User: A lone tryptophan stands in a leucine-rich helix of the target, the large ribosomal subunit protein uL10 from Chloroflexota. A three-helix minibinder is modelled against that site. What does it do there?

Target sequence: MLKEKKRGLIDKLAGDLSQSEIVIATNYRGLTAKQMSELRQNLMKGGNEYHVVKNTLARIAAKKAGKERMINIIDGPVALAFGYGNIVSLVKALNQYIKSTESPLKIKGGLLGERLLTPEEVTSLASLPSKEVLISQLIAWLQVPMIGLRDVFSFPLQGLITVLQNRKQQFSEQ

Starting binder: MSREEKIKELEKLLKKLKKKLEKDGSPESKKLLKAIEKWLEYLATGKTPDDPEEAAEALIIAVEIAIALL

Predicted starting complex, target first:
Amino acid sequence: MLKEKKRGLIDKLAGDLSQSEIVIATNYRGLTAKQMSELRQNLMKGGNEYHVVKNTLARIAAKKAGKERMINIIDGPVALAFGYGNIVSLVKALNQYIKSTESPLKIKGGLLGERLLTPEEVTSLASLPSKEVLISQLIAWLQVPMIGLRDVFSFPLQGLITVLQNRKQQFSEQ
Amino acid sequence: MSREEKIKELEKLLKKLKKKLEKDGSPESKKLLKAIEKWLEYLATGKTPDDPEEAAEALIIAVEIAIALL
């Protein structure tokens, strides 16, 4: 691969990593070229991007974008899904594709902002409420200094937050 | 993380979310902006919630999700 072509691919990947709200790493082993094309086009309809990556270049791009936490999940045959503001639809589309096609595609993990996610945590993002509900819940949570946190924990988002809190606490103890 | 470190991380994330919401301009985003500004002002007084470590952690996660969704 020409040096200029490698730099161009790195710069594009780094741009995608920097601009995305979520990046999901998938193992595409076992998918045909036709299946990959269909998946890519399906995700692009939702405004997302899906790229098979050369791991060496993707790791350099991750460092360049300040997303070094992803390097450990960029291993083996990896394609990266990039979500730009509708991450629930991206996760739902991936989950639905895997389930309905009985695909060998596997979610390896992801990065939500700066938070590294396990495959199970990525799957759980499909259960997030609508944007309007989320905003209302956040407004209520941000009034916590005046109301009391116990009243806030009954919100529907609590299940996902509890899972993420337990995983973070586990890592802190190691 | 100590309570102080969690509160500092929360301030950072709330400022990041504030910047994203300023670009949106919807009525819902404006309401959330006001709540964020009020929260940041509250933190600047040195006060914290009664259960700040667990509460701060939960709110940090919620704000991270919001940054990704909004």
């Amino acid at each position: 691969m020409l040096k200029e072509k490698k730099r161009g691919l790195i710069d594009k990947l780094a741009g995608d990593l920097s601009q995305s709200e979520i990046v999901i790493a998938t193992n595409y082993r076992g998918l045909t070229a036709k299946q990959m094309s269909e998946l890519r086009q399906n995700l692009m309809k939702g405004g997302n991007e899906y790229h098979v990556v050369k791991n060496t270049l993707a790791r350099i791009a991750a460092k360049k974008a300040g997303k070094e936490r992803m390097i450990n999940i960029i291993d083996g045959p990896v394609a990266l899904a990039f979500g730009y503001g509708n991450i629930v639809s991206l996760v739902k589309a991936l989950n639905q594709y895997i389930k309905s096609t009985e695909s060998p595609l596997k979610i390896k993990g992801g990065l939500l902002g700066e938070r590294l996610l396990t495959p199970e945590e990525v799957t759980s993002l499909a259960s997030l409420p609508s944007k309007e509900v989320l905003i209302s819940q956040l407004i209520a949570w941000l009034q916590v200094p005046m109301i009391g946190l116990r009243d806030v924990f009954s919100f529907p988002l609590q299940g996902l937050i509890t899972v993420l809190q337990n995983r973070k606490q586990q890592f802190s103890e190691q | 993380m100590s309570r102080e470190e969690k509160i500092k991380e929360l301030e950072k994330l709330l400022k990041k979310l504030k910047k994203k919401l300023e670009k949106d301009g919807s009525p819902e985003s404006k309401k959330l902006l006001k709540a964020i500004e009020k929260w940041l002002e509250y933190l600047a007084t040195g006060k914290t919630p009664d259960d700040p470590e667990e509460a701060a952690e939960a709110l940090i996660i919620a704000v991270e999700i919001a940054i990704a969704l909004l």

Expert: Binder Leu59 packs against that tryptophan, target Trp141, and its neighbor Leu142. Binder Leu14, Ala35 and Trp39 also meet Leu142, while Leu32 lies on target Ile135, Leu138 and Ile139. Around this greasy center are charge pairs: binder Lys20 with target Glu21, Asp24 with Lys131, Glu57 with Lys168, and Glu64 with Arg115. Everything here, structures and effects alike, is computed from predicted models judged at the interface, not measured.

User: Lys20 is on the binder's first helix. What does Lys20Arg do?

Expert: It leaves predicted affinity about level, so the baseline stays. Lysine's salt bridge with target Glu21 is kept by arginine, probably because both side chains are positively charged.

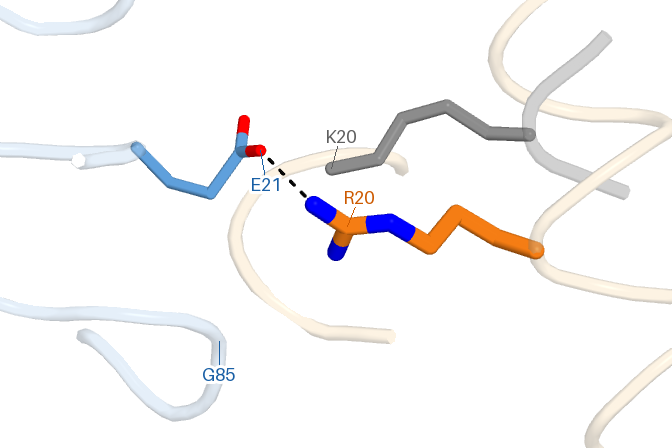
Lys20Arg near target Glu21 and Gly85, with the old side chain gray, the new one orange and the target's residues blue. In every panel, a dashed line is a polar contact in that particular model; the text goes by what most predictions agree on, which may be fewer bonds.

User: On helix 2, what about Glu28Pro with Leu32His?

Expert: This variant is predicted to bind more weakly and is dropped. In the baseline, Glu28 packs on target Ile135, and Leu32 covers Ile135, Leu138 and Ile139. The model gives no reliable placement for the new side chains. Proline tends to disrupt helices and histidine is more polar than leucine, so either could contribute; the pair can't be separated.

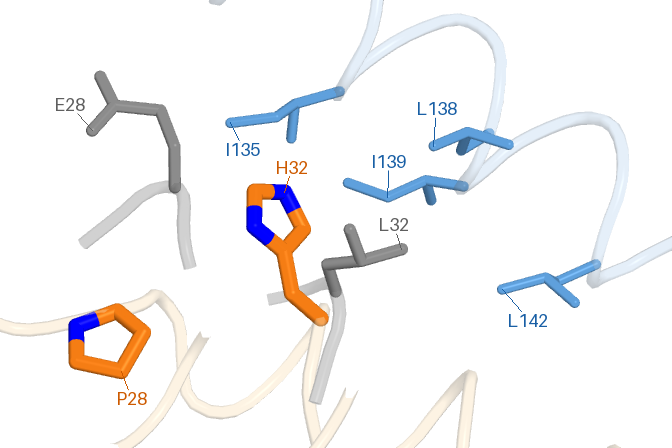
Glu28Pro and Leu32His laid onto the earlier design's pose, beside target Ile135, Leu138, Ile139 and Leu142.

User: Next, four together: Lys12Glu on helix 1, Tyr42Val on helix 2, and Ala58His and Ile65Pro on helix 3.

Expert: The modelled interface deteriorates, and the baseline stands. Lys12 had only a light contact with target Glu114, Tyr42 packed on Pro145, Ala58 on Phe153 and Ile65 on Leu128. None of the replacements can be placed dependably. Glutamate at 12 would put a negative charge near another, and proline at 65 may strain the helix, but the blame can't be divided.

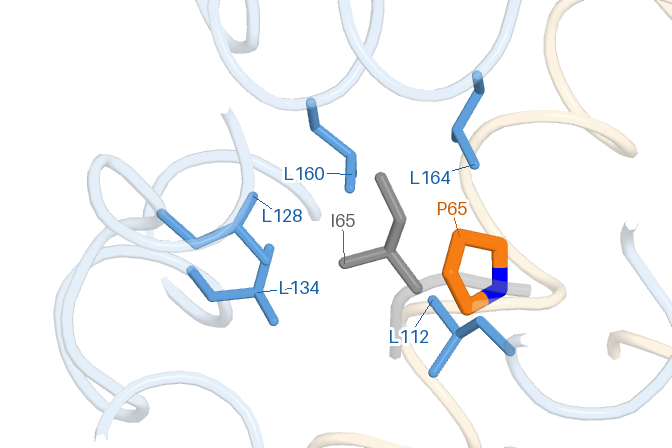
Ile65Pro near target Leu112, Leu128, Leu134, Leu160 and Leu164.

User: And Lys20Ala with Leu32Val?

Expert: It is expected to be a weaker binder, so neither substitution is kept. Alanine has no charge to pair with target Glu21, and valine is smaller than the leucine that covers Ile135, Leu138 and Ile139. Both losses are plausible causes, though the new contacts can't be read with confidence.

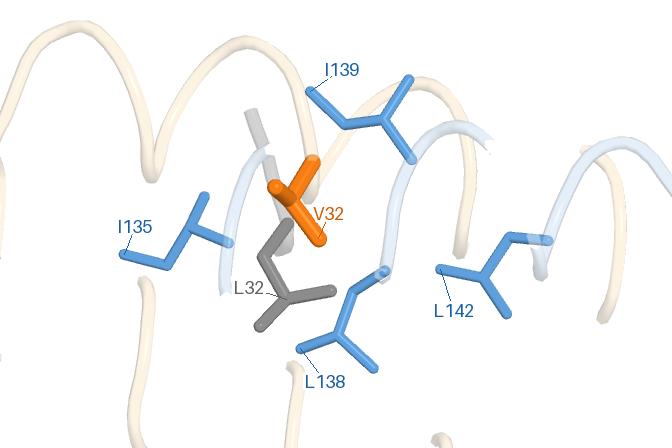
Leu32Val near target Ile135, Leu138, Ile139 and Leu142.

User: What happens with Glu28Ile and Lys38Pro on helix 2, plus Ala55Pro and Glu57Val on helix 3?

Expert: Predicted affinity is essentially unchanged, and the baseline remains. Ile28 still packs on target Ile135 and adds Ile139. Position 38 has no steady target contact before or after. Pro55 loses alanine's contact with Leu149, and Val57 loses glutamate's salt bridge with Lys168. Binder Tyr42 and Ala68 also let go of Pro145 and Leu112. Gains and losses may offset each other, but the contacts don't prove it.

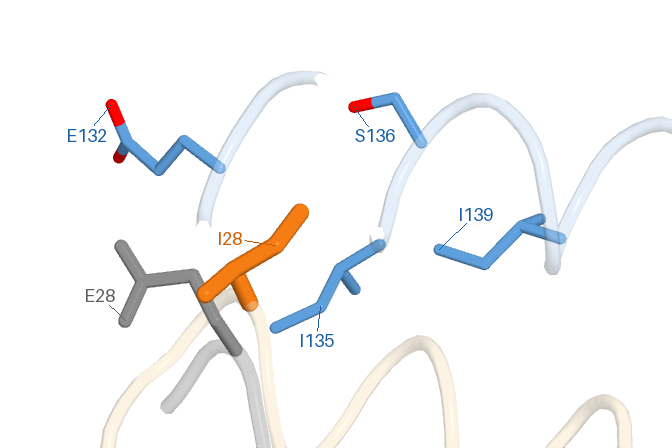
Glu28Ile near target Glu132, Ile135, Ser136 and Ile139.

User: Staying on helix 3, consider Glu54Gln, Ala55Arg, Ala62Ser and Ile65Tyr.

Expert: The set is predicted to destabilize the complex, so it isn't adopted. Before the change, Glu54's backbone hydrogen-bonds to target Gln165, Ala55 packs on Leu149, Ala62 lightly meets Leu138 and Ile161, and Ile65 packs on Leu128. The new arrangement is too uncertain to interpret. Tyrosine's extra bulk at 65 may fit poorly, but three other substitutions accompany it.

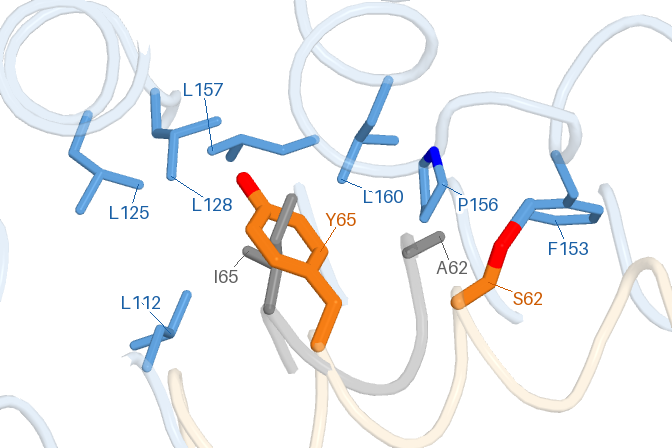
Ala62Ser and Ile65Tyr near target Leu125, Leu128, Phe153 and Leu157.

User: Near the end of that helix, what do Ala68Gln and Leu69Ile do?

Expert: They make no clear difference to predicted binding, and the baseline is retained. Gln68 keeps alanine's contact with target Leu112 and reaches Gly113. Ile69 still meets Ile87 and Leu134 but loses leucine's contact with Leu128. Elsewhere, Lys20's salt bridge with Glu21, Trp39's hydrogen bond to the backbone of Leu142 and Tyr42's packing on Pro145 disappear. Why those losses carry no clear penalty isn't evident.

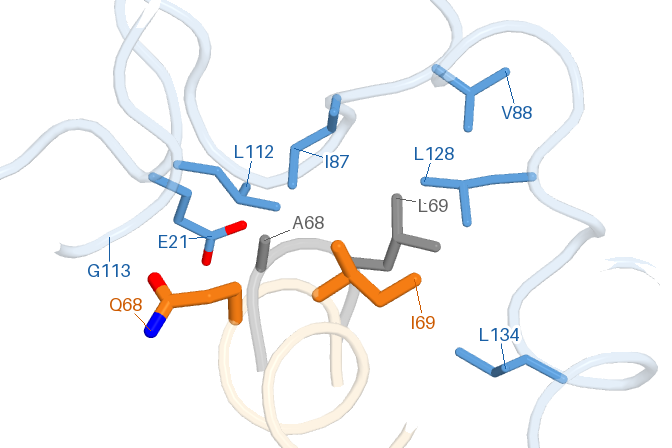
Ala68Gln and Leu69Ile near target Ile87, Leu112, Gly113, Leu128 and Leu134.

User: Take one substitution alone: Ile61Trp, in the middle of helix 3.

Expert: It is predicted to bind more weakly, and isoleucine stays. Ile61 packs on target Arg115 and Leu164. Tryptophan is much larger and may not fit that space, although its modelled position is too unsure to show how.

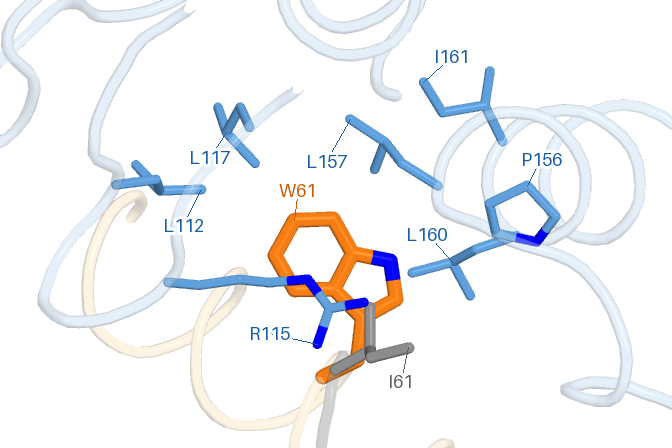
Ile61Trp near target Arg115, Leu157, Leu160 and Ile161.

User: Back at position 69, what about Leu69Met alone?

Expert: Predicted affinity is higher, and Met69 joins the baseline. Methionine packs on the same target residues as leucine: Ile87, Leu128 and Leu134. The contact list therefore doesn't explain the gain; methionine's flexible side chain may simply settle better among them.

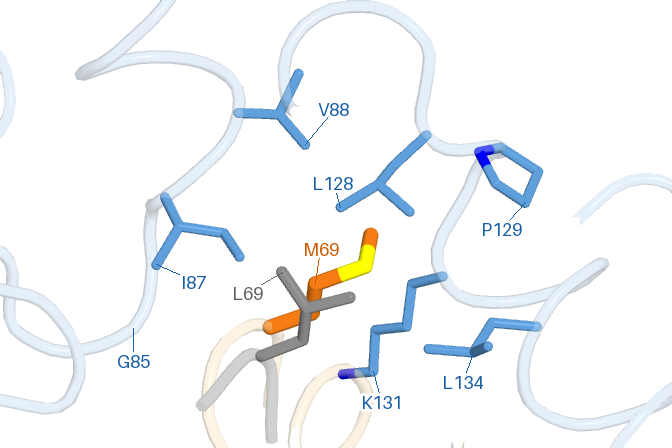
Leu69Met near target Ile87, Leu128, Lys131 and Leu134.

User: With Met69 in place, what do Ala62His and Ala66Val do on the same helix?

Expert: Together they are predicted to stabilize the complex, and both are carried forward. Ala62 packed on target Trp141. The side chain of His62 hydrogen-bonds to the backbone of Leu134 and packs on Gln137, Leu138, Leu157 and Ile161. Val66 keeps alanine's contact with Leu134 and adds Leu138. Binder Ala58 gains Trp141 and Val63 gains Leu138, while Trp39 loses its hydrogen bond and Met69 its contact with Leu128. The larger side chains probably fill the surface better, but their shares of the gain are unknown.

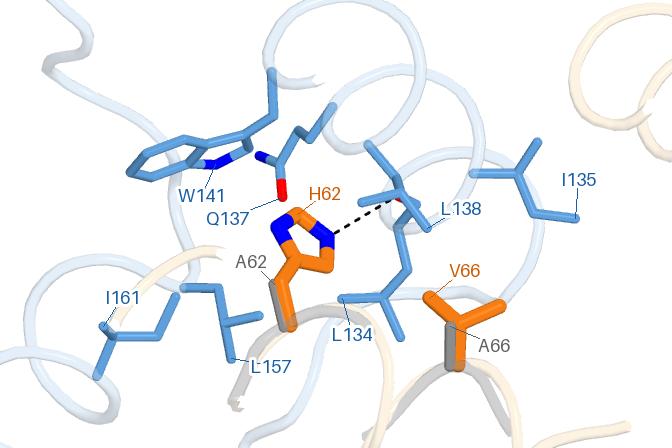
Ala62His and Ala66Val near target Leu134, Gln137, Leu138, Trp141, Leu157 and Ile161.

User: From that baseline, what about Glu9Ala on helix 1 with Ile61Met, His62Tyr and Ala68Gly on helix 3?

Expert: The variant is expected to be a weaker binder, so His62 and the rest of the baseline remain. Ala9 removes a negative charge near target Glu114. Tyr62 keeps the hydrogen bond to Leu134's backbone and touches more residues, including Trp141 and Leu160. Met61 keeps Arg115 and gains Leu157, but loses Ile161 and Leu164. Gly68 swaps packing on Ile87 and Leu112 for a backbone hydrogen bond with Ile87. Elsewhere, Lys16 gains a salt bridge with Glu21 and Trp39 regains its hydrogen bond, while Ala58, Glu64 and Ile65 lose packing. Glycine may loosen the helix, but no single cause is isolated.

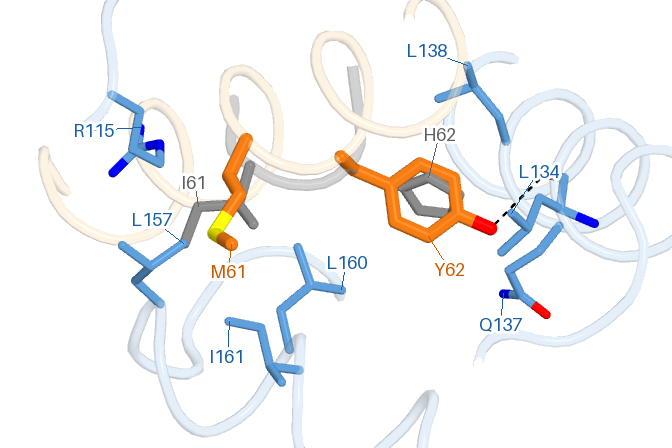
Ile61Met and His62Tyr near target Arg115, Leu134, Gln137, Leu138 and Leu157.

User: Now Lys12Arg on helix 1, Glu28Leu and Trp39Phe on helix 2, and Leu70Val at the tail end?

Expert: The modelled interface improves, and all four enter the baseline. Arg12 preserves lysine's salt bridge with target Glu114. Leu28 packs on Glu132 and Ile135 as glutamate did, but without a negative charge beside Glu132. Phe39 keeps tryptophan's packing on Leu142 and Pro145. Val70 gives up Lys131 for a slight touch on Ile135. Relief of the charge clash at 28 may help, though the gain belongs to the set.

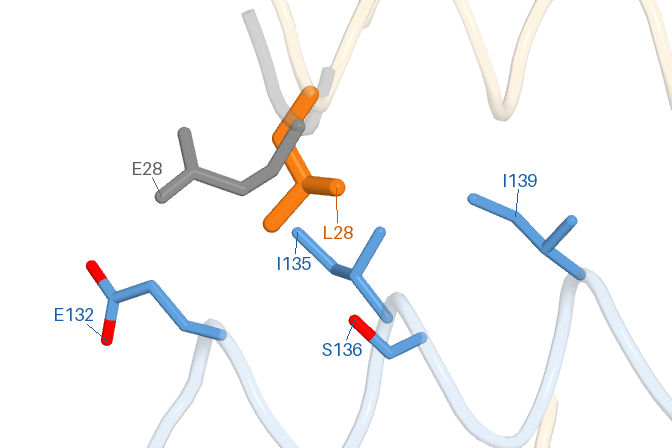
Glu28Leu near target Glu132, Ile135, Ser136 and Ile139.

User: On helix 3 of this new baseline, what about Glu57Gln, Ala58Leu, His62Leu and Val66Trp?

Expert: This one is predicted to bind much more weakly, and none of it is kept. Glu57 had a salt bridge with target Lys168, Ala58 packed on Trp141, His62 hydrogen-bonded to Leu134's backbone, and Val66 packed on Leu134 and Leu138. The replacements have no trustworthy placement. Glutamine lacks the charge and leucine can't make histidine's side-chain hydrogen bond, so lost polar contacts may contribute, alongside added bulk at 58 and 66.

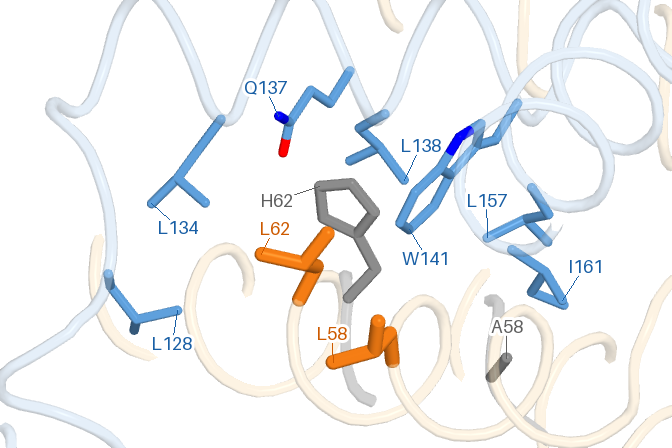
Ala58Leu and His62Leu near target Leu134, Gln137, Leu138, Trp141 and Leu157.

User: What does the small trim Ile36Val do on helix 2?

Expert: Predicted affinity holds steady, so Ile36 stays. Both side chains only graze target Leu142, which probably makes their size difference minor. Ala58 gains Phe153 and Pro49 loses Pro145, with no clear net effect.

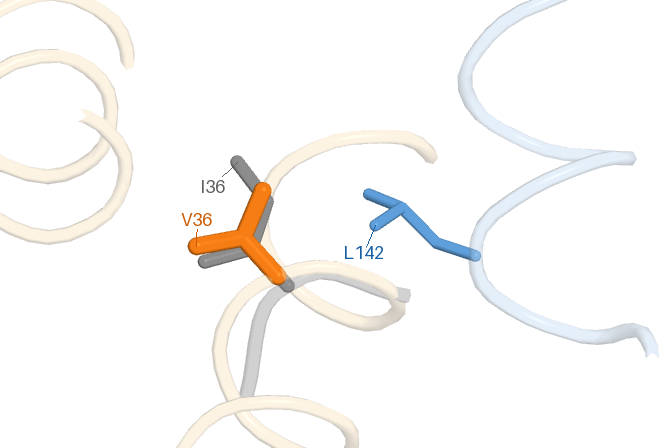
Ile36Val near target Leu142.

User: And Leu28Ile, also on helix 2?

Expert: There is no meaningful predicted change, and Leu28 remains. Isoleucine keeps the packing on target Ile135 but loses the contact with Glu132. The two are similar in size and equally nonpolar, which likely explains the tie.

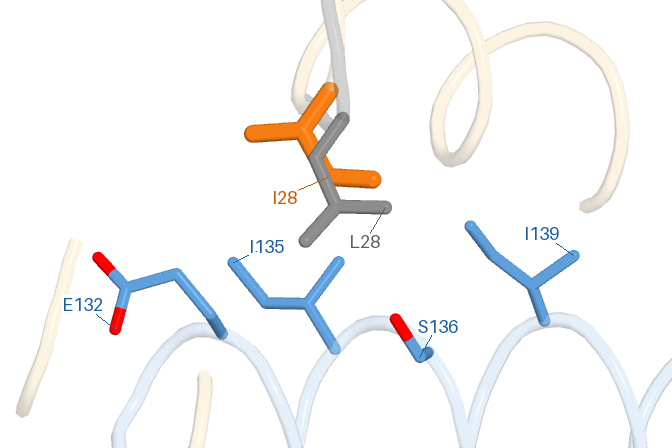
Leu28Ile near target Glu132, Ile135, Ser136 and Ile139.

User: In the loop before helix 3, what about Asp51Thr?

Expert: It is predicted to bind about as well as the baseline, which is left alone. Asp51 has only slight contact with target Val144 and Arg150, and Thr51 has none that lasts. Glu57 gains packing on Gln165. So little contact was at stake that a small effect seems reasonable.

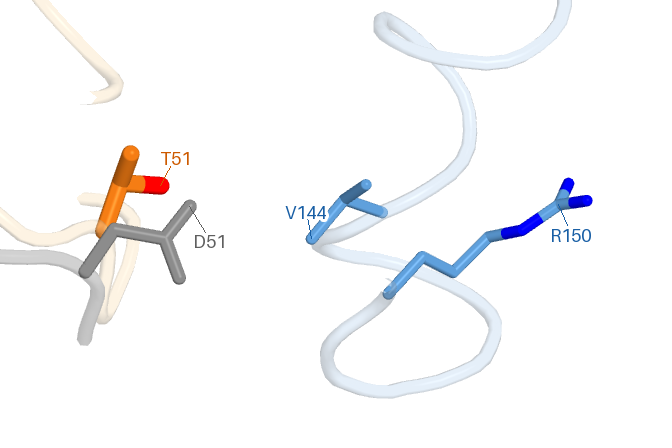
Asp51Thr near target Val144 and Arg150.

User: Then Pro49Met in that loop, with Ile67Tyr on helix 3?

Expert: Predicted binding stays much the same, and neither is adopted. Met49 merely brushes target Pro145, where proline packed more firmly. At 67, isoleucine and tyrosine alike scarcely meet Glu21. Both positions seem peripheral in the model.

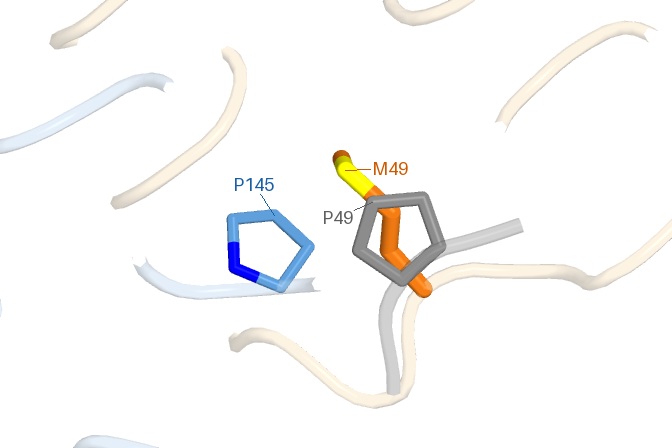
Pro49Met near target Pro145.

User: Which design comes out best overall, and what does it carry?

Expert: The best is the baseline with Lys12Arg, Glu28Leu, Trp39Phe, Ala62His, Ala66Val, Leu69Met and Leu70Val. It is predicted to bind far more tightly than the starting design.

Final binder: MSREEKIKELERLLKKLKKKLEKDGSPLSKKLLKAIEKFLEYLATGKTPDDPEEAAEALIIHVEIVIAMV

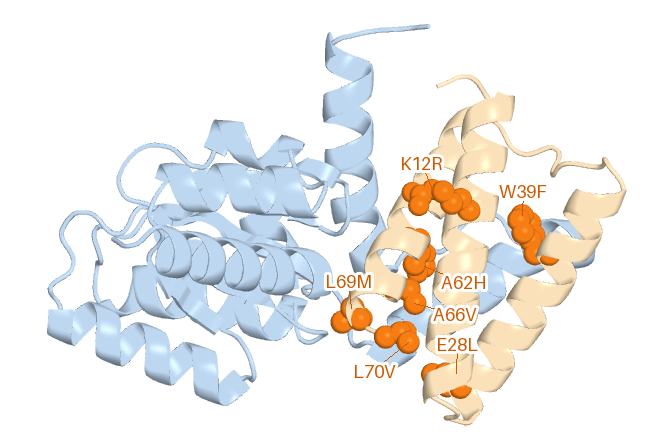
The whole final complex, with the target pale blue, the binder pale orange and the side chains that differ from the start shown as orange spheres.

User: So what does this target want from a binder?

Expert: The predictions favor a nonpolar helical face against the target's leucine-rich helix. Leu32 covers Ile135, Leu138 and Ile139; histidine and valine there both appear in weaker variants, though never alone. Position 28 suits leucine or isoleucine. An aromatic at 39 packs on Leu142 and Pro145, with phenylalanine serving in the best design.

On helix 3, keep Ile61: tryptophan alone is predicted to weaken binding. Methionine is favored at 69, the clearest single gain. His62 and Val66 are favored as a pair, with histidine combining packing and a hydrogen bond to Leu134's backbone. Ile65 meets Leu128, and its proline and tyrosine replacements occur only in weaker sets.

At the rim, positive charge suits 12 and 20, facing Glu114 and Glu21, while Glu57 and Glu64 face Lys168 and Arg115. These pairs look helpful rather than strictly essential: some variants lose one with no clear penalty. Avoid oversized side chains at 61, and be wary of proline at 28 or 65; at 38 and 55 it appears in a set with no clear change. Positions 36, 49, 51 and 67 seem tolerant of the changes tried, so they offer less to gain.